# Side-chain changes in a nanobody against a DUF1858 protein

The target, a DUF1858 domain-containing protein from a Nitrospirota bacterium: MLKKMKKEDINPDTKISALLQEHPELMDFFLSLGLCGCEYGHDPSLGWPLWRAAKEKNLQVKELIEEIKKRLP

The starting binder, a 113-residue nanobody: QVQLQESGGGLVQAGGSLRLSCAASGNPDDLSLMGWYRQAPGKEREFVAAILWRGSAAYADSVKGRFTISRDNAKNTVYLQMNSLKPEDTAVYYCASGARSYWGQGTQVTVSS

The two are predicted to dock like this:
């Protein structure tokens, strides 16, 4: 059983798959940005760290992380 | 809790431009991520563009360089400037917020060849 990821542990190297494993409610958030066009295991972005997801979508990684943190307890 | 109203759709010739607006009201926490989706007849709804509160924006590959999403946070309004329109852009365009929890009624965009 893995230790639950805390909001302060999230950084540009954090993988989307790790976030979704701990916080599956974030799936709709990533879909809203045009990431993860499918369920788990179908989209290569699931294996991406957040910096790559931000780069591929022309987002600022700092703002992406800020929005993720808003959606976590 | 969130109300979204799209406007600005219509009929335009290929190569033309349209600007869509989405007026939003409701819980500010649900308005930080807003976006546009579209649905053509017989197809699934697809992502077009999204914008975060501070203006960071993402686009579908099919619209990059032609469409620009922007927002006016004082007016709680999101815009989609659509340039170089193609018949393939014909669809109902939907505004969404709250990570796809809230949707507008849609506005029709028709691009004639």
């Amino acid at each position: 059983m893995l230790k639950k990821m805390k909001k302060e542990d999230i950084n540009p190297d954090t993988k989307i798959s790790a976030l979704l494993q701990e916080h599956p409610e974030l799936m709709d958030f990533f879909l809203s940005l045009g990431l993860c066009g499918c369920e788990y295991g179908h989209d290569p972005s699931l294996g991406w760290p957040l910096w790559r997801a931000a780069k591929e979508k022309n987002l600022q990684v700092k703002e992406l992380i800020e929005e993720i943190k808003k959606r976590l307890p | 809790q969130v109300q979204l109203q799209e406007s600005g759709g219509g009929l335009v010739q290929a190569g033309g431009s349209l600007r869509l607006s989405c007026a939003a009201s409701g819980n500010p926490d649900d308005l930080s991520l807003m976006g546009w989706y579209r649905q053509a007849p017989g197809k699934e709804r697809e992502f077009v563009a999204a914008i975060l509160w501070r203006g960071s924006a993402a686009y579908a590959d099919s619209v990059k360089g032609r469409f620009t999403i922007s927002r006016d946070n004082a007016k709680n309004t999101v815009y989609l400037q659509m340039n170089s329109l193609k018949p393939e852009d014909t669809a109902v365009y939907y505004c969404a917020s709250g990570a796809r929890s809230y949707w507008g009624q849609g506005t029709q965009v028709t691009v004639s060849s």

The site considered here comprised the target's helical residues D28, F29, L31–L33, E56, K57, E63, L64, E66, E67, K70 and R71, with loop residues G34 and N58–Q60. Residues are numbered sequentially along each chain, without an antibody numbering scheme.

All structures were predicted, and the effect of each substitution was judged from the computed interface, with nothing measured. Each candidate was built on and compared with the baseline, the best design up to that point. The first baseline was the starting nanobody, which could not be placed reliably on the target.

## 1. Positions 32, 55 and 58

The first candidate changed S to G at position 32 in CDR1, with G to S at position 55 and A to I at position 58 in CDR2. It ranked worse. Its placement was as unresolved as the baseline's, so no contacts could explain the result.

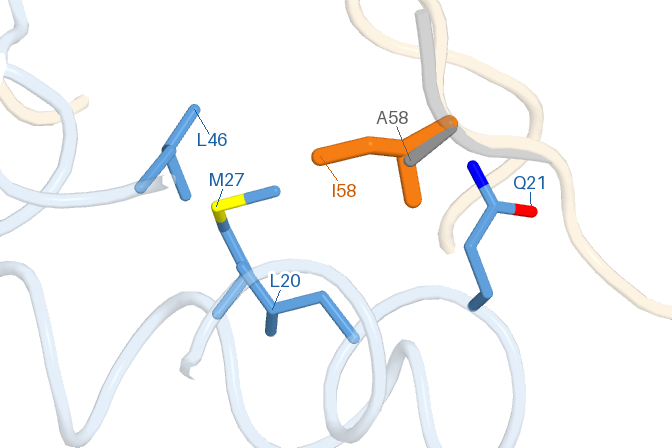
A to I at position 58 near target L20, Q21, M27 and L46, with the old binder laid onto the new pose (old side chain gray, new one orange, target residues blue). In every panel, a dashed line is a polar contact in that particular model; a bond that most other predictions lack is treated as absent in the text.

## 2. Positions 32, 54 and 57

Together, S to W at position 32, R to K at position 54 and A to L at position 57 were predicted to be harmful. They added hydrophobic bulk and preserved the charge, but no dependable binding mode emerged.

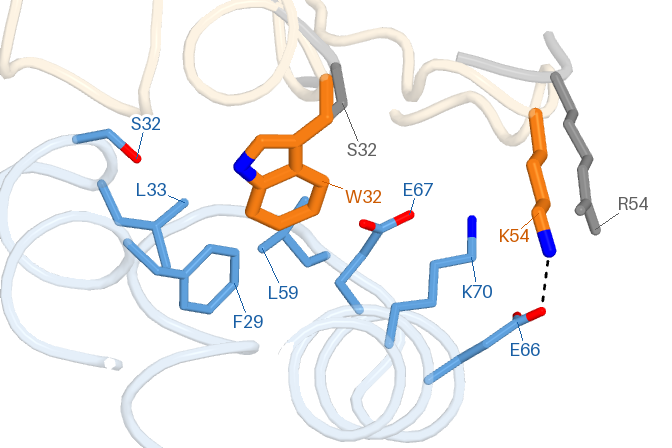
S to W at position 32 and R to K at position 54, with target F29, L33, E66 and E67.

## 3. Positions 32 and 58

With S to D at position 32 and A to D at position 58, the nanobody ranked worse. Both CDR1 and CDR2 gained a carboxylate, though neither could be assigned a partner on the target.

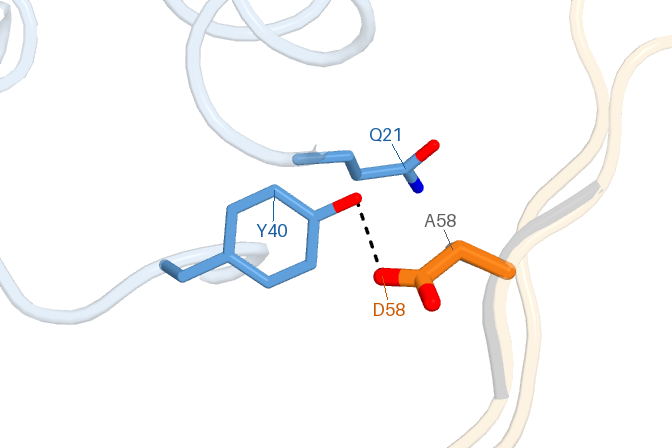
A to D at position 58, with target Q21 and Y40.

## 4. Position 58

A to E at position 58, made alone, was predicted to be harmful. The longer, acidic side chain was thus disfavored in this background, for reasons the uncertain geometry did not reveal.

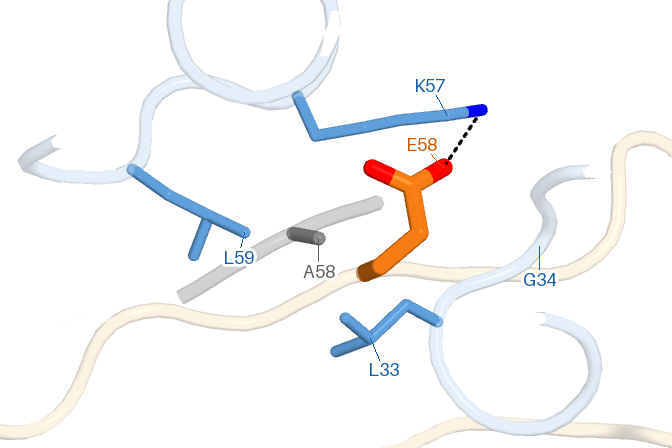
A to E at position 58, with target L33, G34, K57 and L59.

## 5. Positions 33, 52 and 56

This candidate combined L to F at position 33, L to T at position 52 and S to T at position 56, and ranked worse. An aromatic ring in CDR1 and β-branched side chains in CDR2 left the orientation unsettled.

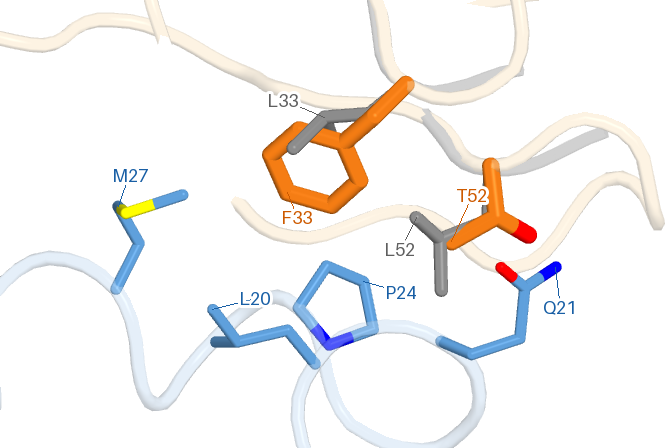
L to F at position 33 and L to T at position 52, with target L20, Q21, P24 and M27.

## 6. Positions 55 and 100

G to E at position 55, paired with R to K at position 100 in CDR3, ranked worse. The former restricted the backbone and added an acid, while the latter kept a positive charge. Neither had contacts that could be trusted.

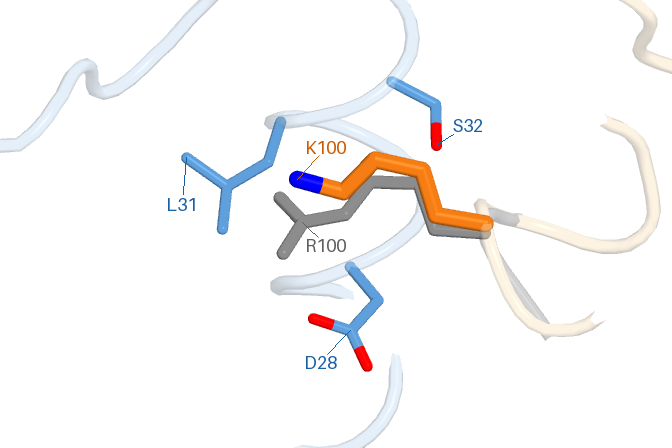
R to K at position 100, with target D28, L31 and S32.

## 7. Positions 54, 99 and 100

The combination of R to K at position 54, A to V at position 99 and R to E at position 100 was predicted to be harmful. It reversed a charge in CDR3, but without a credible complex no single substitution could be blamed.

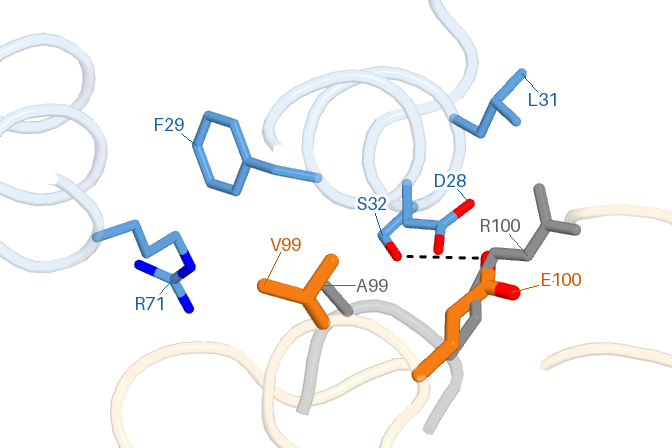
R to E at position 100 and A to V at position 99, with target D28, F29, L31, S32 and R71.

## 8. Positions 32, 58 and 99

Here S to D at position 32 accompanied A to P at position 58 and A to R at position 99. The candidate ranked worse, and how it met the target remained unclear.

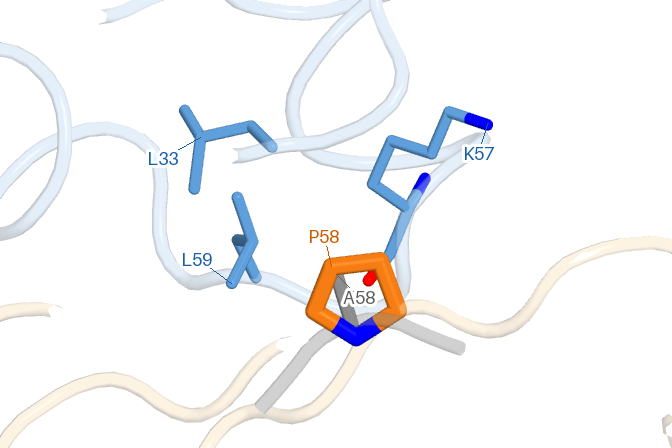
A to P at position 58, with target L33, K57 and L59.

## 9. Position 32

On its own, S to I at position 32 ranked worse. It exchanged a small hydroxyl-bearing side chain for a branched hydrocarbon, again without a reliable placement to interpret. The starting sequence remained the baseline.

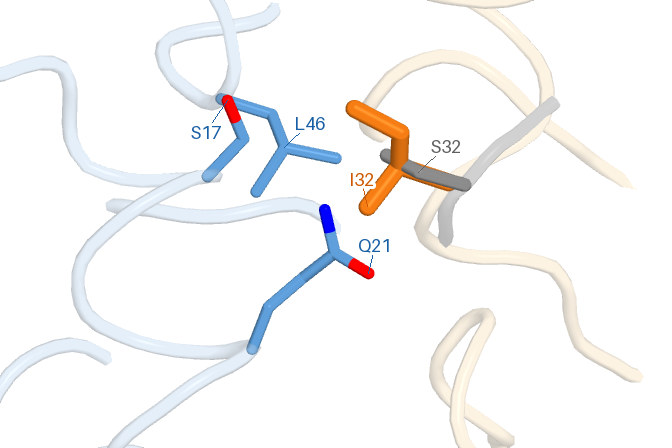
S to I at position 32, with target S17, Q21 and L46.

## 10. Positions 33, 53 and 59

L to P at position 33, W to F at position 53 and Y to F at position 59 were jointly predicted to be helpful, and all were carried forward. The nanobody now had a defined position on the target. Its P33, in CDR1, rested against the target's F29 and L33. In CDR2, the backbone of F53 hydrogen-bonded to target E67, while F59 only grazed target K57.

Proline offers a compact nonpolar ring and stiffens a loop, which may have suited this hydrophobic patch. The substitutions arrived together, however, so the gain could not be assigned to any one of them.

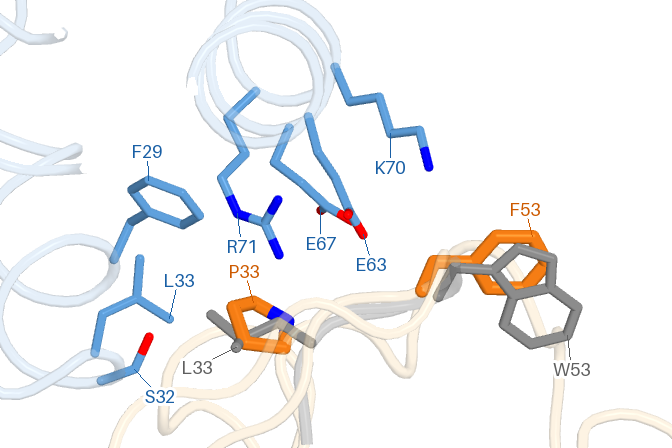
L to P at position 33 and W to F at position 53, with target F29, L33, E63 and E67.

## 11. Position 101

S to K at position 101, in CDR3, ranked better and entered the baseline. Neither serine nor lysine made lasting contact with the target, so the contacts did not account for the improvement. An effect on loop shape or a long-range attraction to the site's acidic residues was possible, but only conjecture.

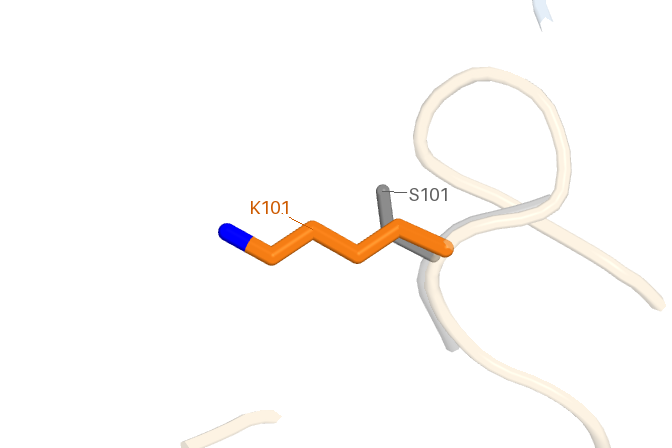
S to K at position 101, with no target residue near enough to be drawn.

## 12. Position 55

The single substitution G to N at position 55 was predicted to be harmful and was not kept. Both residues formed a main-chain hydrogen bond to the target's E63, so the asparagine side chain brought no new partner. The contacts gave no cause for the decline, although this CDR2 turn may have preferred the backbone freedom of glycine.

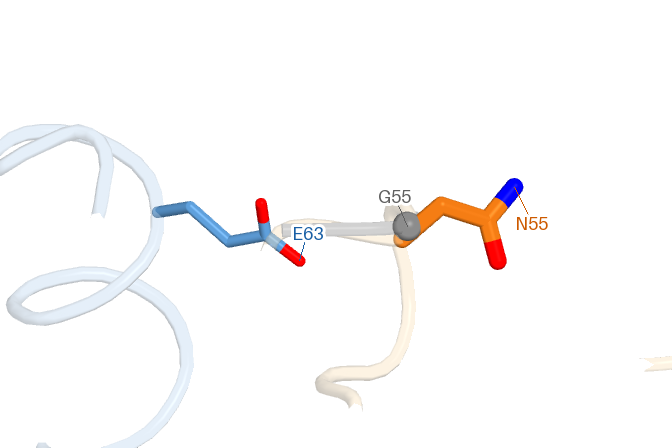
G to N at position 55, with target E63.

## 13. Positions 30 and 53

With D to G at position 30 and F to V at position 53, the candidate ranked worse. The binder's D30, in CDR1, had formed a salt bridge with target K70 while lying close to the like charge of target E67. Glycine removed attraction and repulsion alike and no longer engaged the target.

In CDR2, the backbone hydrogen bond from position 53 moved from target E67 to E63, and the binder's G55 lost its own bond to E63. Either the missing ion pair or a shifted loop could have been responsible. D30 and F53 stayed in the baseline.

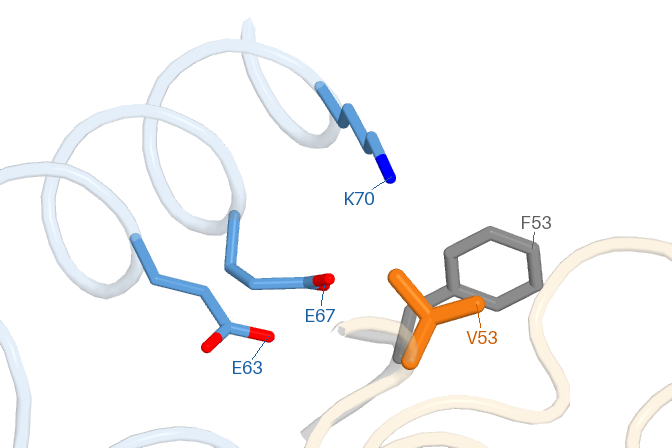
F to V at position 53, with target E63, E67 and K70.

## 14. Positions 52, 59 and 100

L to M at position 52, F to Y at position 59 and R to Q at position 100 together ranked worse, leaving the baseline unchanged. The binder's L52 had lain against the target's L33, E63 and E67, and the more flexible methionine also reached target L59 and L64. Tyrosine at position 59 brushed target K57 as lightly as phenylalanine had.

The binder's R100 had run along target D28, L31 and S32, forming a salt bridge with D28. Glutamine kept the contact with S32 and hydrogen-bonded to the backbone of D28 instead. The main-chain bonds from binder F53 to target E67 and from binder G55 to target E63 also disappeared. Wider contact at position 52 therefore did not guarantee a better design, though the cause of the decline was not isolated.

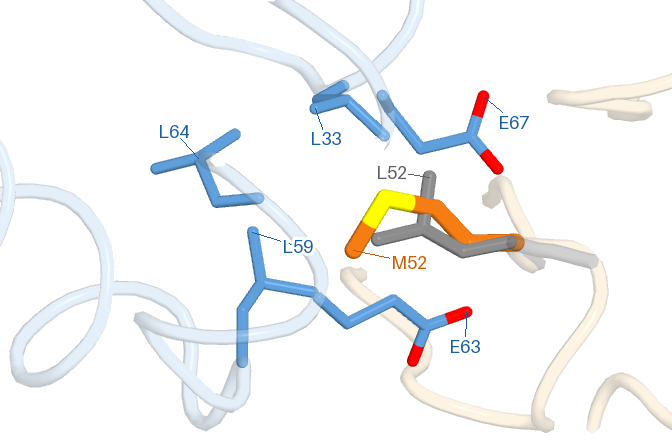
L to M at position 52, with target L33, L59, E63, L64 and E67.

## 15. Positions 52 and 56

The candidate carrying L to D at position 52 and S to E at position 56 ranked far worse and was discarded. It could no longer be placed reliably. In the baseline, L52 had covered the target's L33 and touched E63 and E67. The binder's S56 had sat against target L59, hydrogen-bonding to the backbone of Q60 and to E63, the latter through both main chain and side chain.

The substitutions put carboxylates where the binder had faced leucines and glutamates. Charge repulsion and the cost of burying charged groups were likely causes, although the share of each substitution was unknown.

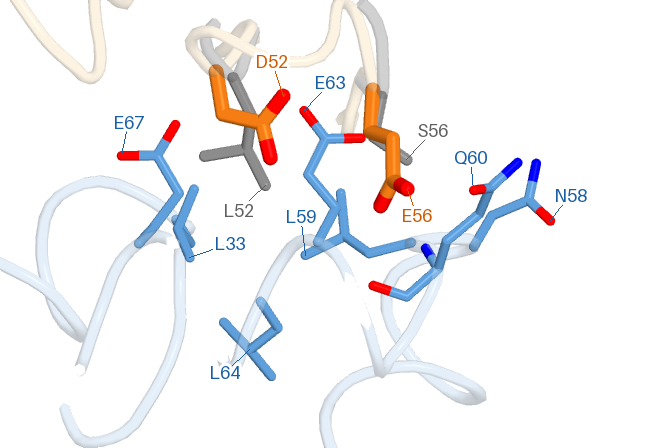
L to D at position 52 and S to E at position 56, laid onto the earlier design's pose, with target L33, L59, Q60, E63 and E67.

## 16. Positions 53 and 100

F to Y at position 53, together with R to L at position 100, was predicted to be helpful, and both were retained. Y53 kept the backbone hydrogen bond to target E67, with no partner evident for its added hydroxyl. L100 gave up arginine's salt bridge and packing with target D28 but still leaned on target L31 and S32. That ion pair was apparently dispensable, and a nonpolar side chain may have suited this surface better than a polar one.

Other contacts shifted too. The binder's framework residue Y37 moved its hydrogen bond from the backbone of target L31 to that of S32, against which it now also rested. Binder L52 gained contact with target L59, while binder R54 and G55 lost their main-chain bonds to target E63. The improvement could not be divided between the two substitutions.

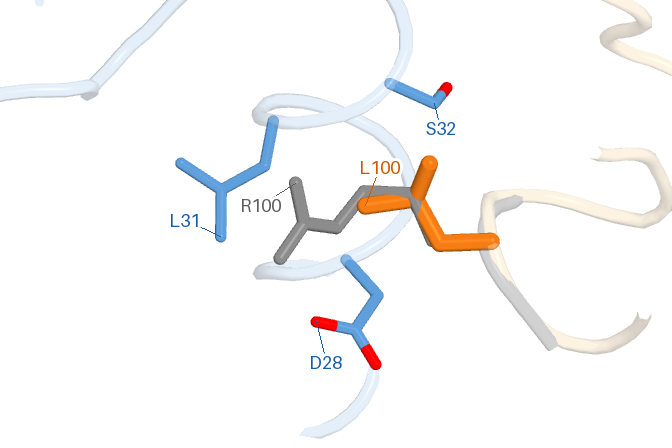
R to L at position 100, with target D28, L31 and S32.

## The resulting design and what the target favors

The best design overall was candidate 16, which ranked far better than the start and had a confidently predicted interface. It differed from the starting nanobody by P33, Y53, F59, L100 and K101.

Its sequence: QVQLQESGGGLVQAGGSLRLSCAASGNPDDLSPMGWYRQAPGKEREFVAAILYRGSAAFADSVKGRFTISRDNAKNTVYLQMNSLKPEDTAVYYCASGALKYWGQGTQVTVSS

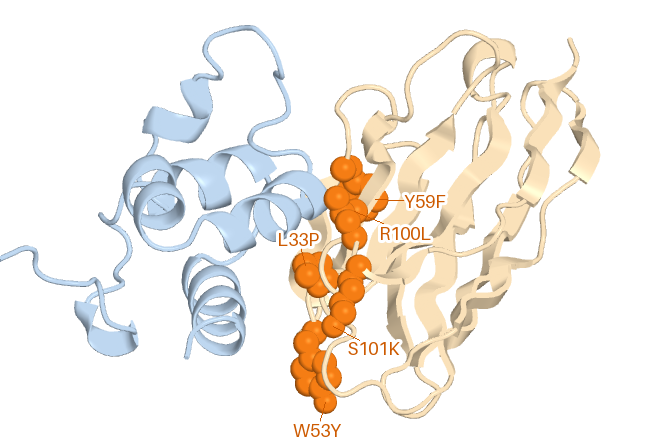
The whole final complex, with the target pale blue, the binder pale orange and the side chains that differ from the start as orange spheres.

The predictions favored a nonpolar center of modestly sized side chains. The binder's P33 and A99 met target F29, its L100 met target L31 and S32, and its L52 spanned target L33 and L59. Binder A58 lay against target K57 and L59. Framework aromatics contributed as well, with Y37 on target S32 and F47 across target S32–G34.

Around this center, the preferred design matched charges and offered hydrogen bonds. The binder's acidic D30 now paired with target R71, and its basic R54 with target E66. Small polar residues fitted at binder position 32, where serine bonded to target E67 and R71, and at position 56, where serine bonded to target Q60 and E63. The better designs also had an aromatic residue at position 53, glycine at 55 and lysine at 101, although no side-chain contact explained these preferences.

The clearest thing to avoid was acidic side chains at binder positions 52 and 56 together, facing the target's E63 and E67. The predictions also disfavored asparagine at 55 and, in the starting background, isoleucine at 32 or glutamate at 58. Overall, they favored a binder that covered the target's hydrophobic patch and met its glutamates with hydrogen-bond donors or positive charge.